# Fitting a minibinder to a bacterial response regulator domain

How does a small protein grip a surface that is partly oily and partly polar? Covering hydrocarbon side chains is favorable, but covering a charge or a backbone amide strips away water that the binder must somehow make up for. Our site, a helical surface and neighboring loops on a bacterial response regulatory domain-containing protein, presents all of these together.

Target sequence: MHVLIADDDHVTVQLLSSVLKASGFELTIARDAMQAVMMAMRNPPDAVILDIGMPGGSGLQVLERLKASTKTNAVPVIVVTALTDPALPRKAAALGADEFFTKPIALDRLRSALDRLLGKSPPAEPGHERDRD

Starting binder, 77 residues: SYEDELEDAIDSGDYESVKEAVREEMTRDELKEFVLAAMRDKGFEEDEELADRLVDEGFDEAVDLFIDYMREKLANQ

In silico complex, binder last:
Amino acid sequence: MHVLIADDDHVTVQLLSSVLKASGFELTIARDAMQAVMMAMRNPPDAVILDIGMPGGSGLQVLERLKASTKTNAVPVIVVTALTDPALPRKAAALGADEFFTKPIALDRLRSALDRLLGKSPPAEPGHERDRD
Amino acid sequence: SYEDELEDAIDSGDYESVKEAVREEMTRDELKEFVLAAMRDKGFEEDEELADRLVDEGFDEAVDLFIDYMREKLANQ
Repeated sequence: MHVLIADDDHVTVQLLSSVLKASGFELTIARDAMQAVMMAMRNPPDAVILDIGMPGGSGLQVLERLKASTKTNAVPVIVVTALTDPALPRKAAALGADEFFTKPIALDRLRSALDRLLGKSPPAEPGHERDRD
Repeated sequence: SYEDELEDAIDSGDYESVKEAVREEMTRDELKEFVLAAMRDKGFEEDEELADRLVDEGFDEAVDLFIDYMREKLANQ
């Protein structure tokens, strides 16, 4: 499983990398918005963790571009941000974010959300695991 | 000391000597405290069990995290 981390903060990236590598993920690191879009389109990851406070333009533009391209629109995107603008969660959801977290958060919550979106539980859409009876 | 090596490395950009000094001089508990501080500083909840796991299972990675954390703190001075 391949996860793209889009965050310019070296310490944050190292923390996330330590947690996710222990879970068996392969990682690609983008340190600005342009890198994030280019890397995801060249090698679509299985999921993206996106800091919308990252330099190189609005991080919501990264989300928008990934969700607009047929190469990447099915890739789950988890937004994690220190920004507290109360309109951001709704804006991110409207652009297609699959999860939105405002810091502070537990790193274990972030890992659990990633596992869920990548099918650690029964698929949400195909093949009903719910008992219809 | 690793502090002296860190100051030199900031000027030179070569952190390999710092990594070796940290391995020799820093205790596990000291490294864990820096991991917790890094978690807090970057807006993650401090998690002692996770910090223990990172230090115990990935000591070299925890040392790299310490180096990156100190580079950031000193560059902001």

Every structure and binding change here is a computer prediction, and none has been observed in an experiment. Each design modifies the running best, initially the starting binder. Replaced residues always belong to the binder, and the partners they touch belong to the target.

## 1. Positions 44, 54 and 65

The loop residue F44 nestles among the target's T12, L15, L16, K103, I105 and L107. From the binder's helices, L54 meets S18, and L65 meets Q14 and L15. Can we work out how F44W/L54F/L65A affects recognition?

Predicted recognition suffers. W44 hydrogen-bonds to T12 and reaches V80 and L110, but leaves L15 and L16. F54 adds Q14 and L15, while A65 only grazes V11 and Q14. The binder's M39 also loses L107, and its K42 loses L15. The new contacts apparently fail to repay the disturbed packing.

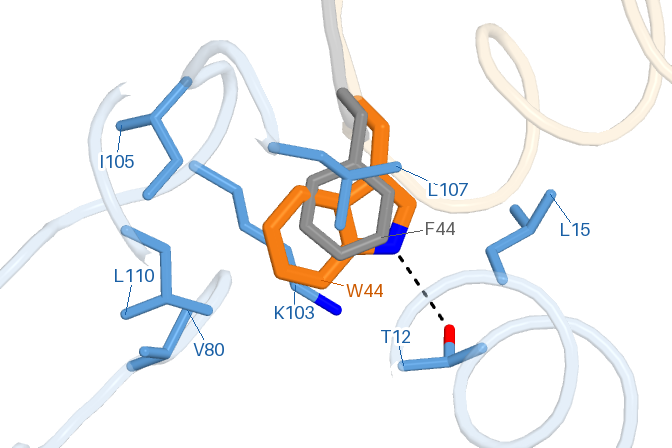
F44W near target T12, L15, I105 and L107, with the old side chain gray, the new one orange and target residues blue. Only one of the repeated predictions is pictured each time, with dashes for its possible hydrogen bonds; the discussion ignores those that don't recur across predictions.

## 2. Positions 34, 42, 45 and 65

K42 forms a salt bridge with D9, leans on V11 and L15, and hydrogen-bonds through its backbone to K103. E45 pairs backbones with I105 and touches A106. L65 meets Q14 and L15, while F34 has no lasting partner. What's the likely effect of F34Y/K42R/E45G/L65F?

Likely a large loss in binding, with no reliable placement of the binder. Glycine may loosen the loop, or the larger side chains may crowd the interface; we cannot separate these possibilities.

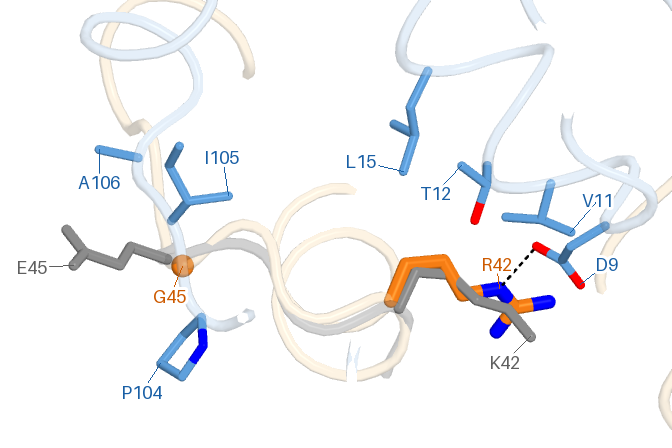
K42R and E45G near target D9, V11, P104 and I105.

## 3. Positions 42 and 45

True or false: K42W/E45I, replacing the partner of D9 and the loop residue lying along I105, would cost binding.

True, predicted binding falls sharply, and the complex becomes uncertain. Tryptophan cannot form the salt bridge and needs much more room, which may explain the loss, though isoleucine could contribute.

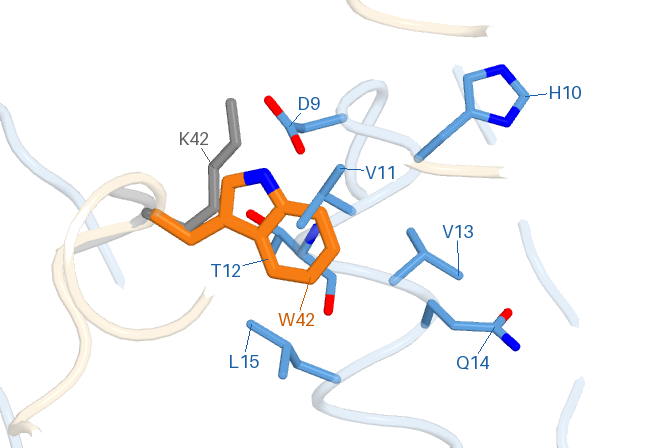
K42W laid onto the earlier design's pose, near target D9, V11, T12 and L15.

## 4. Two charge reversals

K42E/E45R reverses both the positive charge paired with D9 and the negative charge beside I105 and A106. How might recognition respond?

Recognition is predicted to suffer, and no dependable arrangement emerges. If the binder stayed in place, E42 would face the equally negative D9, so repulsion is a plausible contributor.

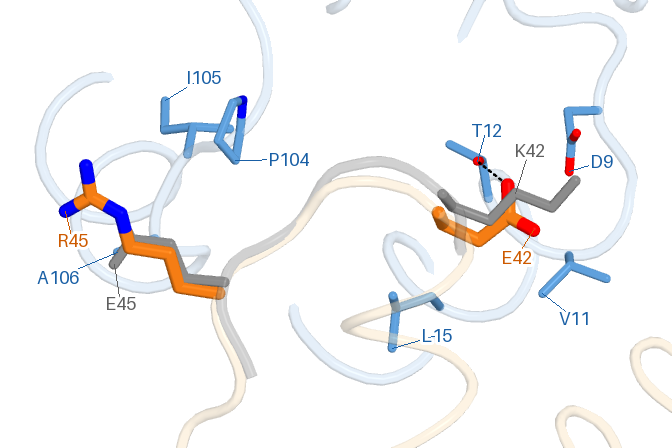
K42E and E45R near target D9, V11, I105 and A106.

## 5. Positions 45 and 68

E45 rests against I105 and A106, while D68, on the binder's fifth helix, just brushes V11 and Q14. What should we expect from E45F/D68L?

Likely a gain in binding, and this becomes the running best. F45 keeps the backbone bond to I105 and extends its coverage to P104. L68 settles against H10 and Q14, and the binder's E72 now touches V11. Both replacements trade a carboxylate for hydrocarbon, which probably covers these surfaces at a lower cost in lost water.

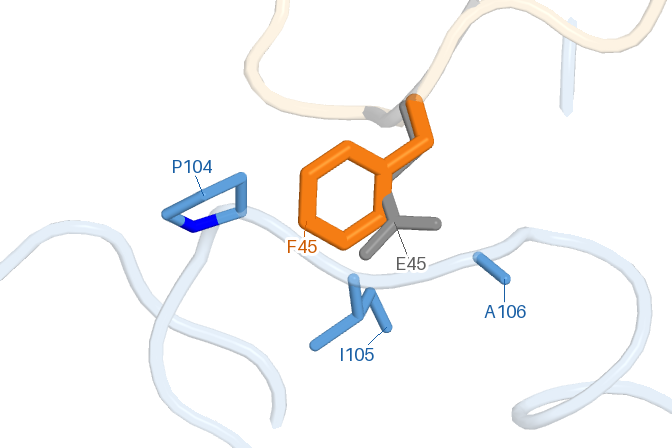
E45F beside target P104, I105 and A106.

## 6. Positions 44 and 64

F44 occupies the hollow around L15, L16, I105 and L107, whereas D64 only skims Q14. True or false: F44E/D64S would weaken binding.

True, the predicted loss is large, with no trustworthy binding position. The likelier culprit is E44, which would put a charge among oily side chains, although it is not tested alone.

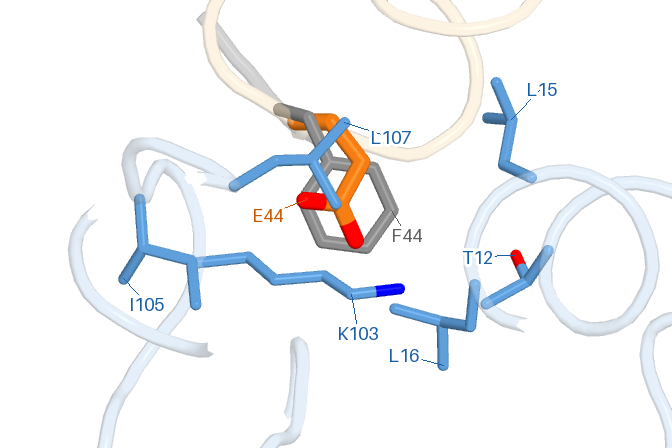
F44E laid onto the earlier design's pose, among target L15, L16, I105 and L107.

## 7. Positions 62, 64 and 71

A62 and R71 make no regular contact, and D64 lies at the edge of Q14. What might A62M/D64E/R71K do for recognition?

Predicted recognition improves, and all three replacements are carried forward. M62 just reaches S18, E64 still only brushes Q14, and K71 stays clear of the target. Such faint contacts do not explain the gain.

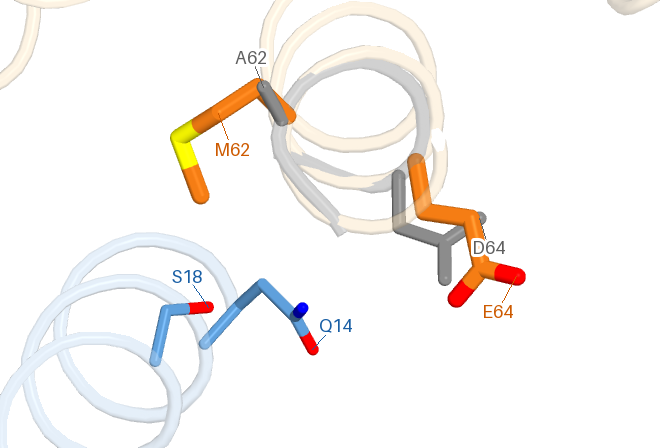
D64E and A62M near target Q14 and S18.

## 8. Positions 2, 46, 58 and 59

None of Y2, E46, G58 or F59 consistently touches the target. What's the likely effect of Y2L/E46P/G58N/F59L?

Likely a gain in binding, so this is the new running best. N58 grazes A22, the others remain out of contact, and the binder's E61 loses a hydrogen bond to S18. The contacts offer little explanation. Proline might stiffen the loop just after F44 and F45, but that is conjecture.

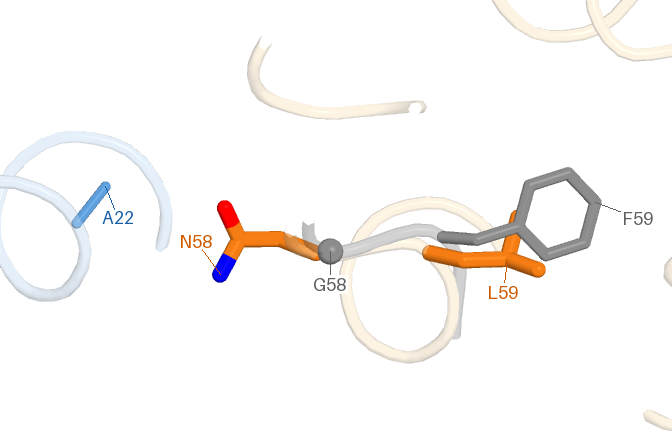
G58N and F59L, with target A22.

## 9. Position 65

In the running best, L65 fits against V11, Q14 and L15. True or false: L65Y would cost the binder some of its grip.

True, and the predicted cost is large. Y65 touches the same residues, but the binder's E61 loses its backbone hydrogen bond to Q14, and its D47 comes near the target's like-charged D108. The bigger ring probably shifts the binder. Keeping the same neighbors does not guarantee the same fit.

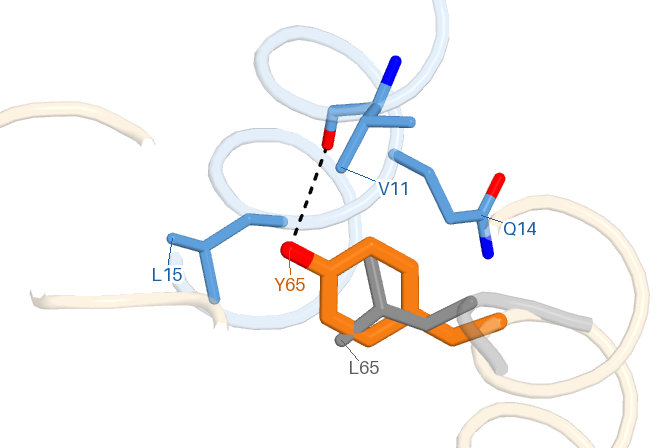
L65Y against target V11, Q14 and L15.

## 10. Positions 42, 49, 61 and 65

K42 pairs with D9, E61 bonds through its backbone to Q14, and L65 covers V11, Q14 and L15. E49 has no regular partner. Can we anticipate recognition after K42M/E49F/E61Q/L65I?

Predicted recognition suffers badly, and the binder's position is unresolved. Methionine resembles lysine in length but has no charge to offer D9, and isoleucine branches closer to the backbone than leucine. Either could matter, as could the other replacements.

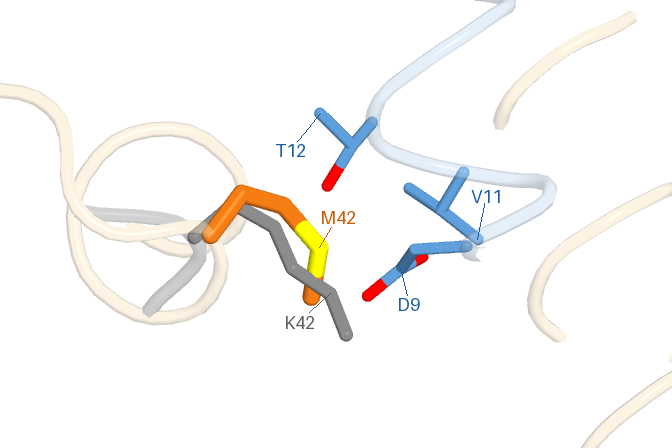
K42M near target D9, V11 and T12.

## 11. Positions 40, 44, 45 and 72

F44 fills its hollow, F45 covers P104 through A106, E72 sits near the like-charged D9, and R40 is out of contact. What is R40E/F44Y/F45G/E72N likely to do?

A large loss in binding is expected. Y44 gains V80 but gives up T12 and L15. G45 scarcely meets I105 and lacks the backbone bond, N72 grazes V11, and E40 touches nothing consistently. The weakened loop contacts seem to outweigh both the charge relief near D9 and a new salt bridge from the binder's E61 to K21.

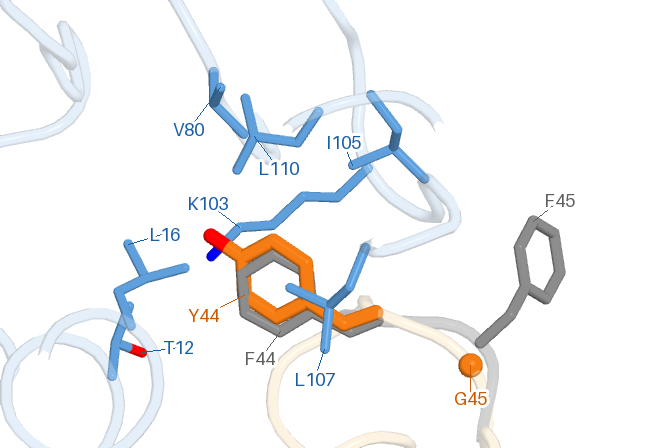
F44Y and F45G near target T12, L16, V80, I105 and L107.

## 12. Positions 12 and 27

The binder's S12, in its first helix, and T27, in a loop, both lack lasting target contacts. True or false: S12E/T27S would reduce binding.

True, predicted binding declines. Neither new residue engages the target, so the contacts leave this result unexplained.

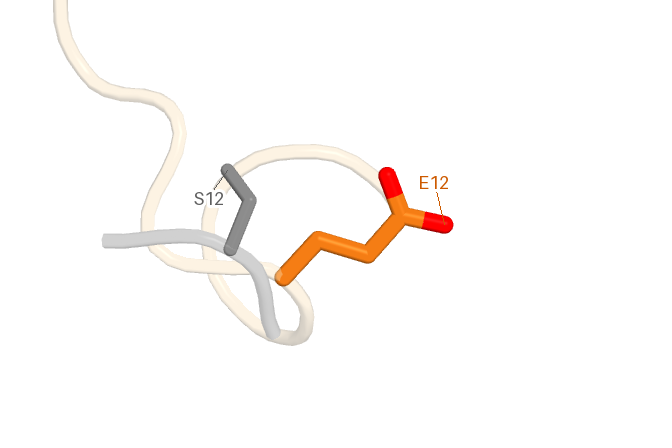
S12E, with the old binder laid onto the new pose and no target residue close enough to draw.

## 13. Position 68

L68 lies against H10 and Q14. How does L68D, which restores the starting residue, affect recognition?

Predicted recognition drops steeply. D68 makes only glancing contact with H10, V11 and Q14, and a regained hydrogen bond from the binder's E61 to S18 does not compensate. This lone replacement shows that leucine matters here, probably by covering surface that a short, charged side chain cannot. It also suggests that D68L contributed to the gain in design 5.

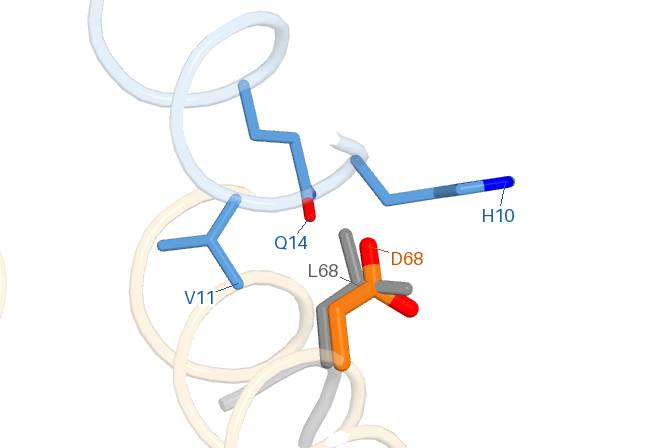
L68D beside target H10, V11 and Q14.

## 14. Positions 64, 65, 68 and 69

Along the fifth helix, E64 now rests on Q14, L65 on V11, Q14 and L15, L68 on H10 and Q14, and Y69 on V11. What's the likely effect of E64R/L65E/L68A/Y69V?

Likely a large loss in binding, and no convincing complex forms. Shrinking positions 68 and 69 while putting a charge at 65 presumably strips this helix of its nonpolar face.

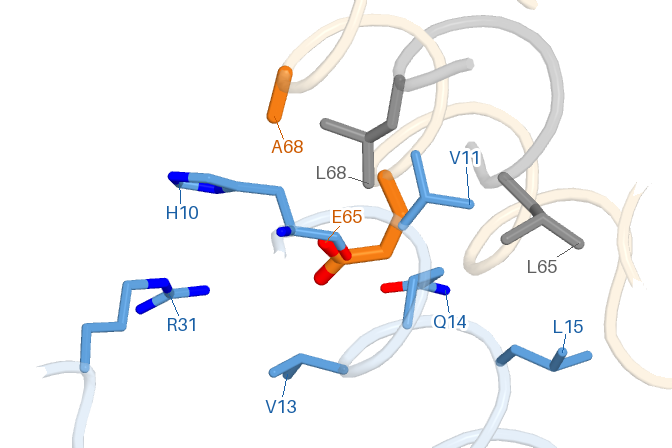
L65E and L68A laid onto the earlier design's pose, near target H10, V11, Q14 and L15.

## 15. Position 34

F34 sits in the third helix without a lasting target partner. True or false: F34K would cost binding.

False; predicted binding improves, and K34 joins the running best. The lysine does not engage the target either. The gain belongs to this replacement, perhaps through the binder's own shape or charge, but the contacts cannot tell us why.

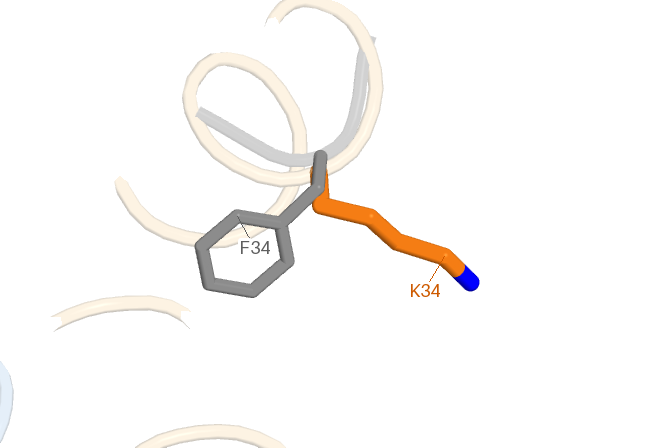
F34K, with no target residue close enough to draw.

## 16. Position 39

M39, also in the third helix, touches L15 and L107. What happens to recognition with M39Y?

Recognition is predicted to suffer greatly. Y39 keeps both partners, adds V19 and hydrogen-bonds to the backbone of L15. Elsewhere, however, the binder's L54 loses V19, its L65 loses V11, and its E61 loses the bond to Q14, while its R53 nears the target's positive R111. The rigid ring seems to gain contacts by displacing its neighbors.

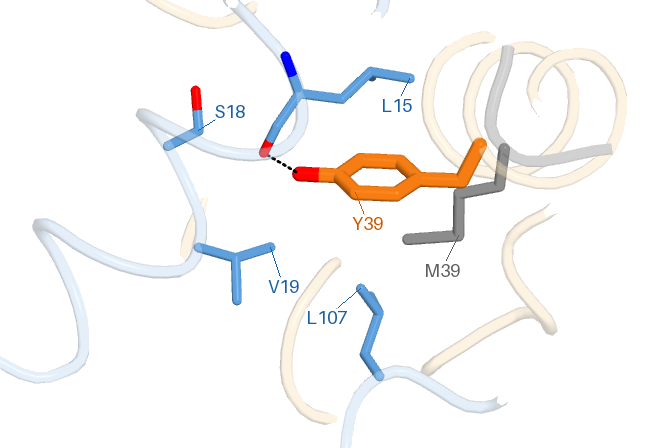
M39Y among target L15, S18, V19 and L107.

## 17. Positions 44 and 64

F44 spans the hollow from T12 to L107, and E64 rests on Q14. What should F44V/E64Q do to binding?

Likely a large loss. Q64 still meets Q14, but V44 reaches only L15 and L107. The binder's M39 also loses L107, and its K42 loses the backbone bond to K103. Valine is nonpolar, yet apparently too small to fill this space.

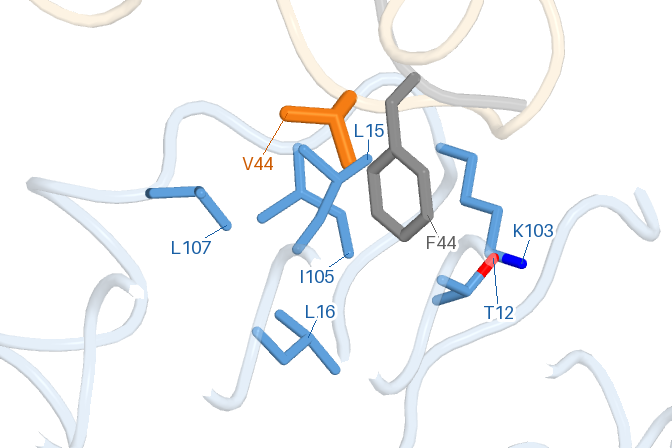
F44V among target T12, L15, L16, K103, I105 and L107.

## 18. Positions 38, 54 and 62

A38 brushes V11, L54 lies over S18 and V19, and M62 skims S18. True or false: A38M/L54T/M62N would weaken binding.

True, predicted binding falls heavily. M38 reaches L15 and N62 still skims S18, but T54 lets go of V19. As in design 16, the binder's L65 loses V11 and its E61 loses the bond to Q14. Crowding at 38 or thinner coverage at 54 may be shifting the helices.

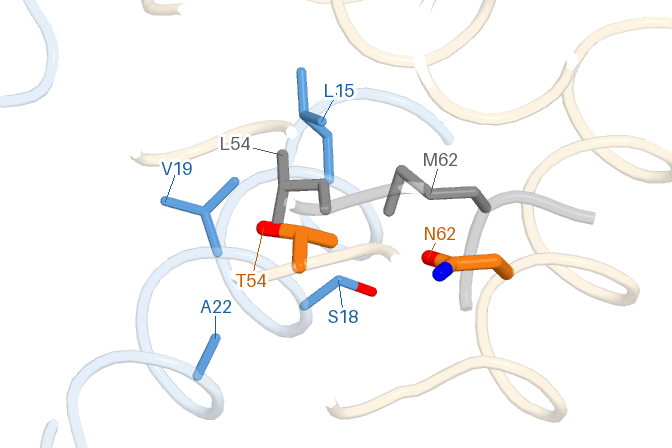
L54T and M62N near target L15, S18, V19 and A22.

## 19. Positions 39, 42 and 44

M39 touches L15 and L107, K42 engages D9, V11 and K103, and F44 fills the adjoining hollow. How does M39L/K42R/F44Y, with each replacement resembling the original, affect recognition?

Predicted recognition suffers severely. L39 keeps its partners, and R42 keeps the salt bridge but loses the backbone bond to K103. Y44 again trades T12 and L15 for V80. Shape seems to matter along with charge, though no single replacement can be blamed.

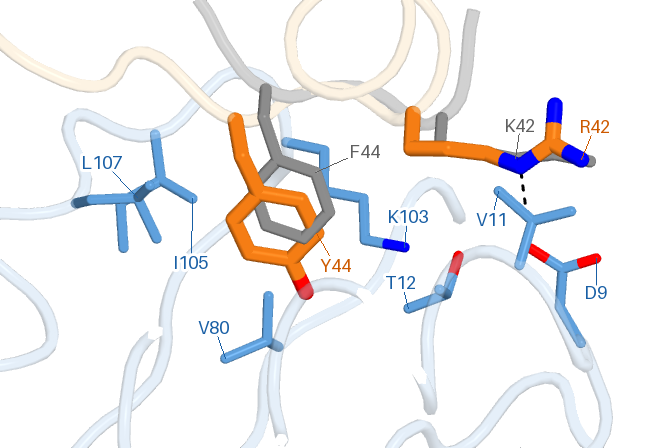
F44Y and K42R near target D9, V11, V80, K103, I105 and L107.

## What the target wants

The best overall is design 15, which carries the replacements from designs 5, 7 and 8 together with F34K. Its modelled interface is confident, and its predicted binding is far better than that of the starting binder.

Final binder: SLEDELEDAIDSGDYESVKEAVREEMTRDELKEKVLAAMRDKGFFPDEELADRLVDENLDEMVELFILYMKEKLANQ

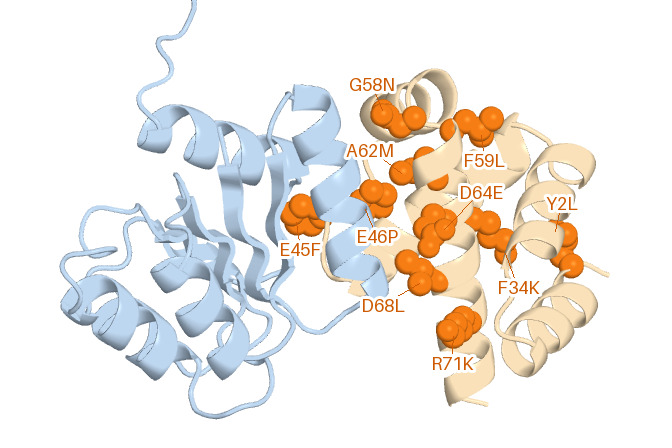
The final complex, with the target pale blue, the binder pale orange and side chains that differ from the start shown as orange spheres.

The predictions favor a binder loop that pairs backbones with the target's I105 through G43 and F45, with F45 covering P104 through A106. They favor phenylalanine at 44, among the target's L15, L16, I105 and L107, and lysine at 42, facing D9. Every design that alters 42 or 44 fares worse, although each also changes something else.

On the binder's helices, the predictions favor flexible or medium-sized nonpolar side chains: M39 against L15 and L107, L54 over S18 and V19, L65 against V11, Q14 and L15, and L68 against H10 and Q14. The clearest things to avoid, each tested alone, are tyrosine at 39 or 65 and aspartate at 68. Combined replacements also argue against a charged, smaller or bulkier residue at 44 and against losing the positive charge at 42. Positions away from the interface can matter too, but at the site itself the predictions favor a close fit over added bulk.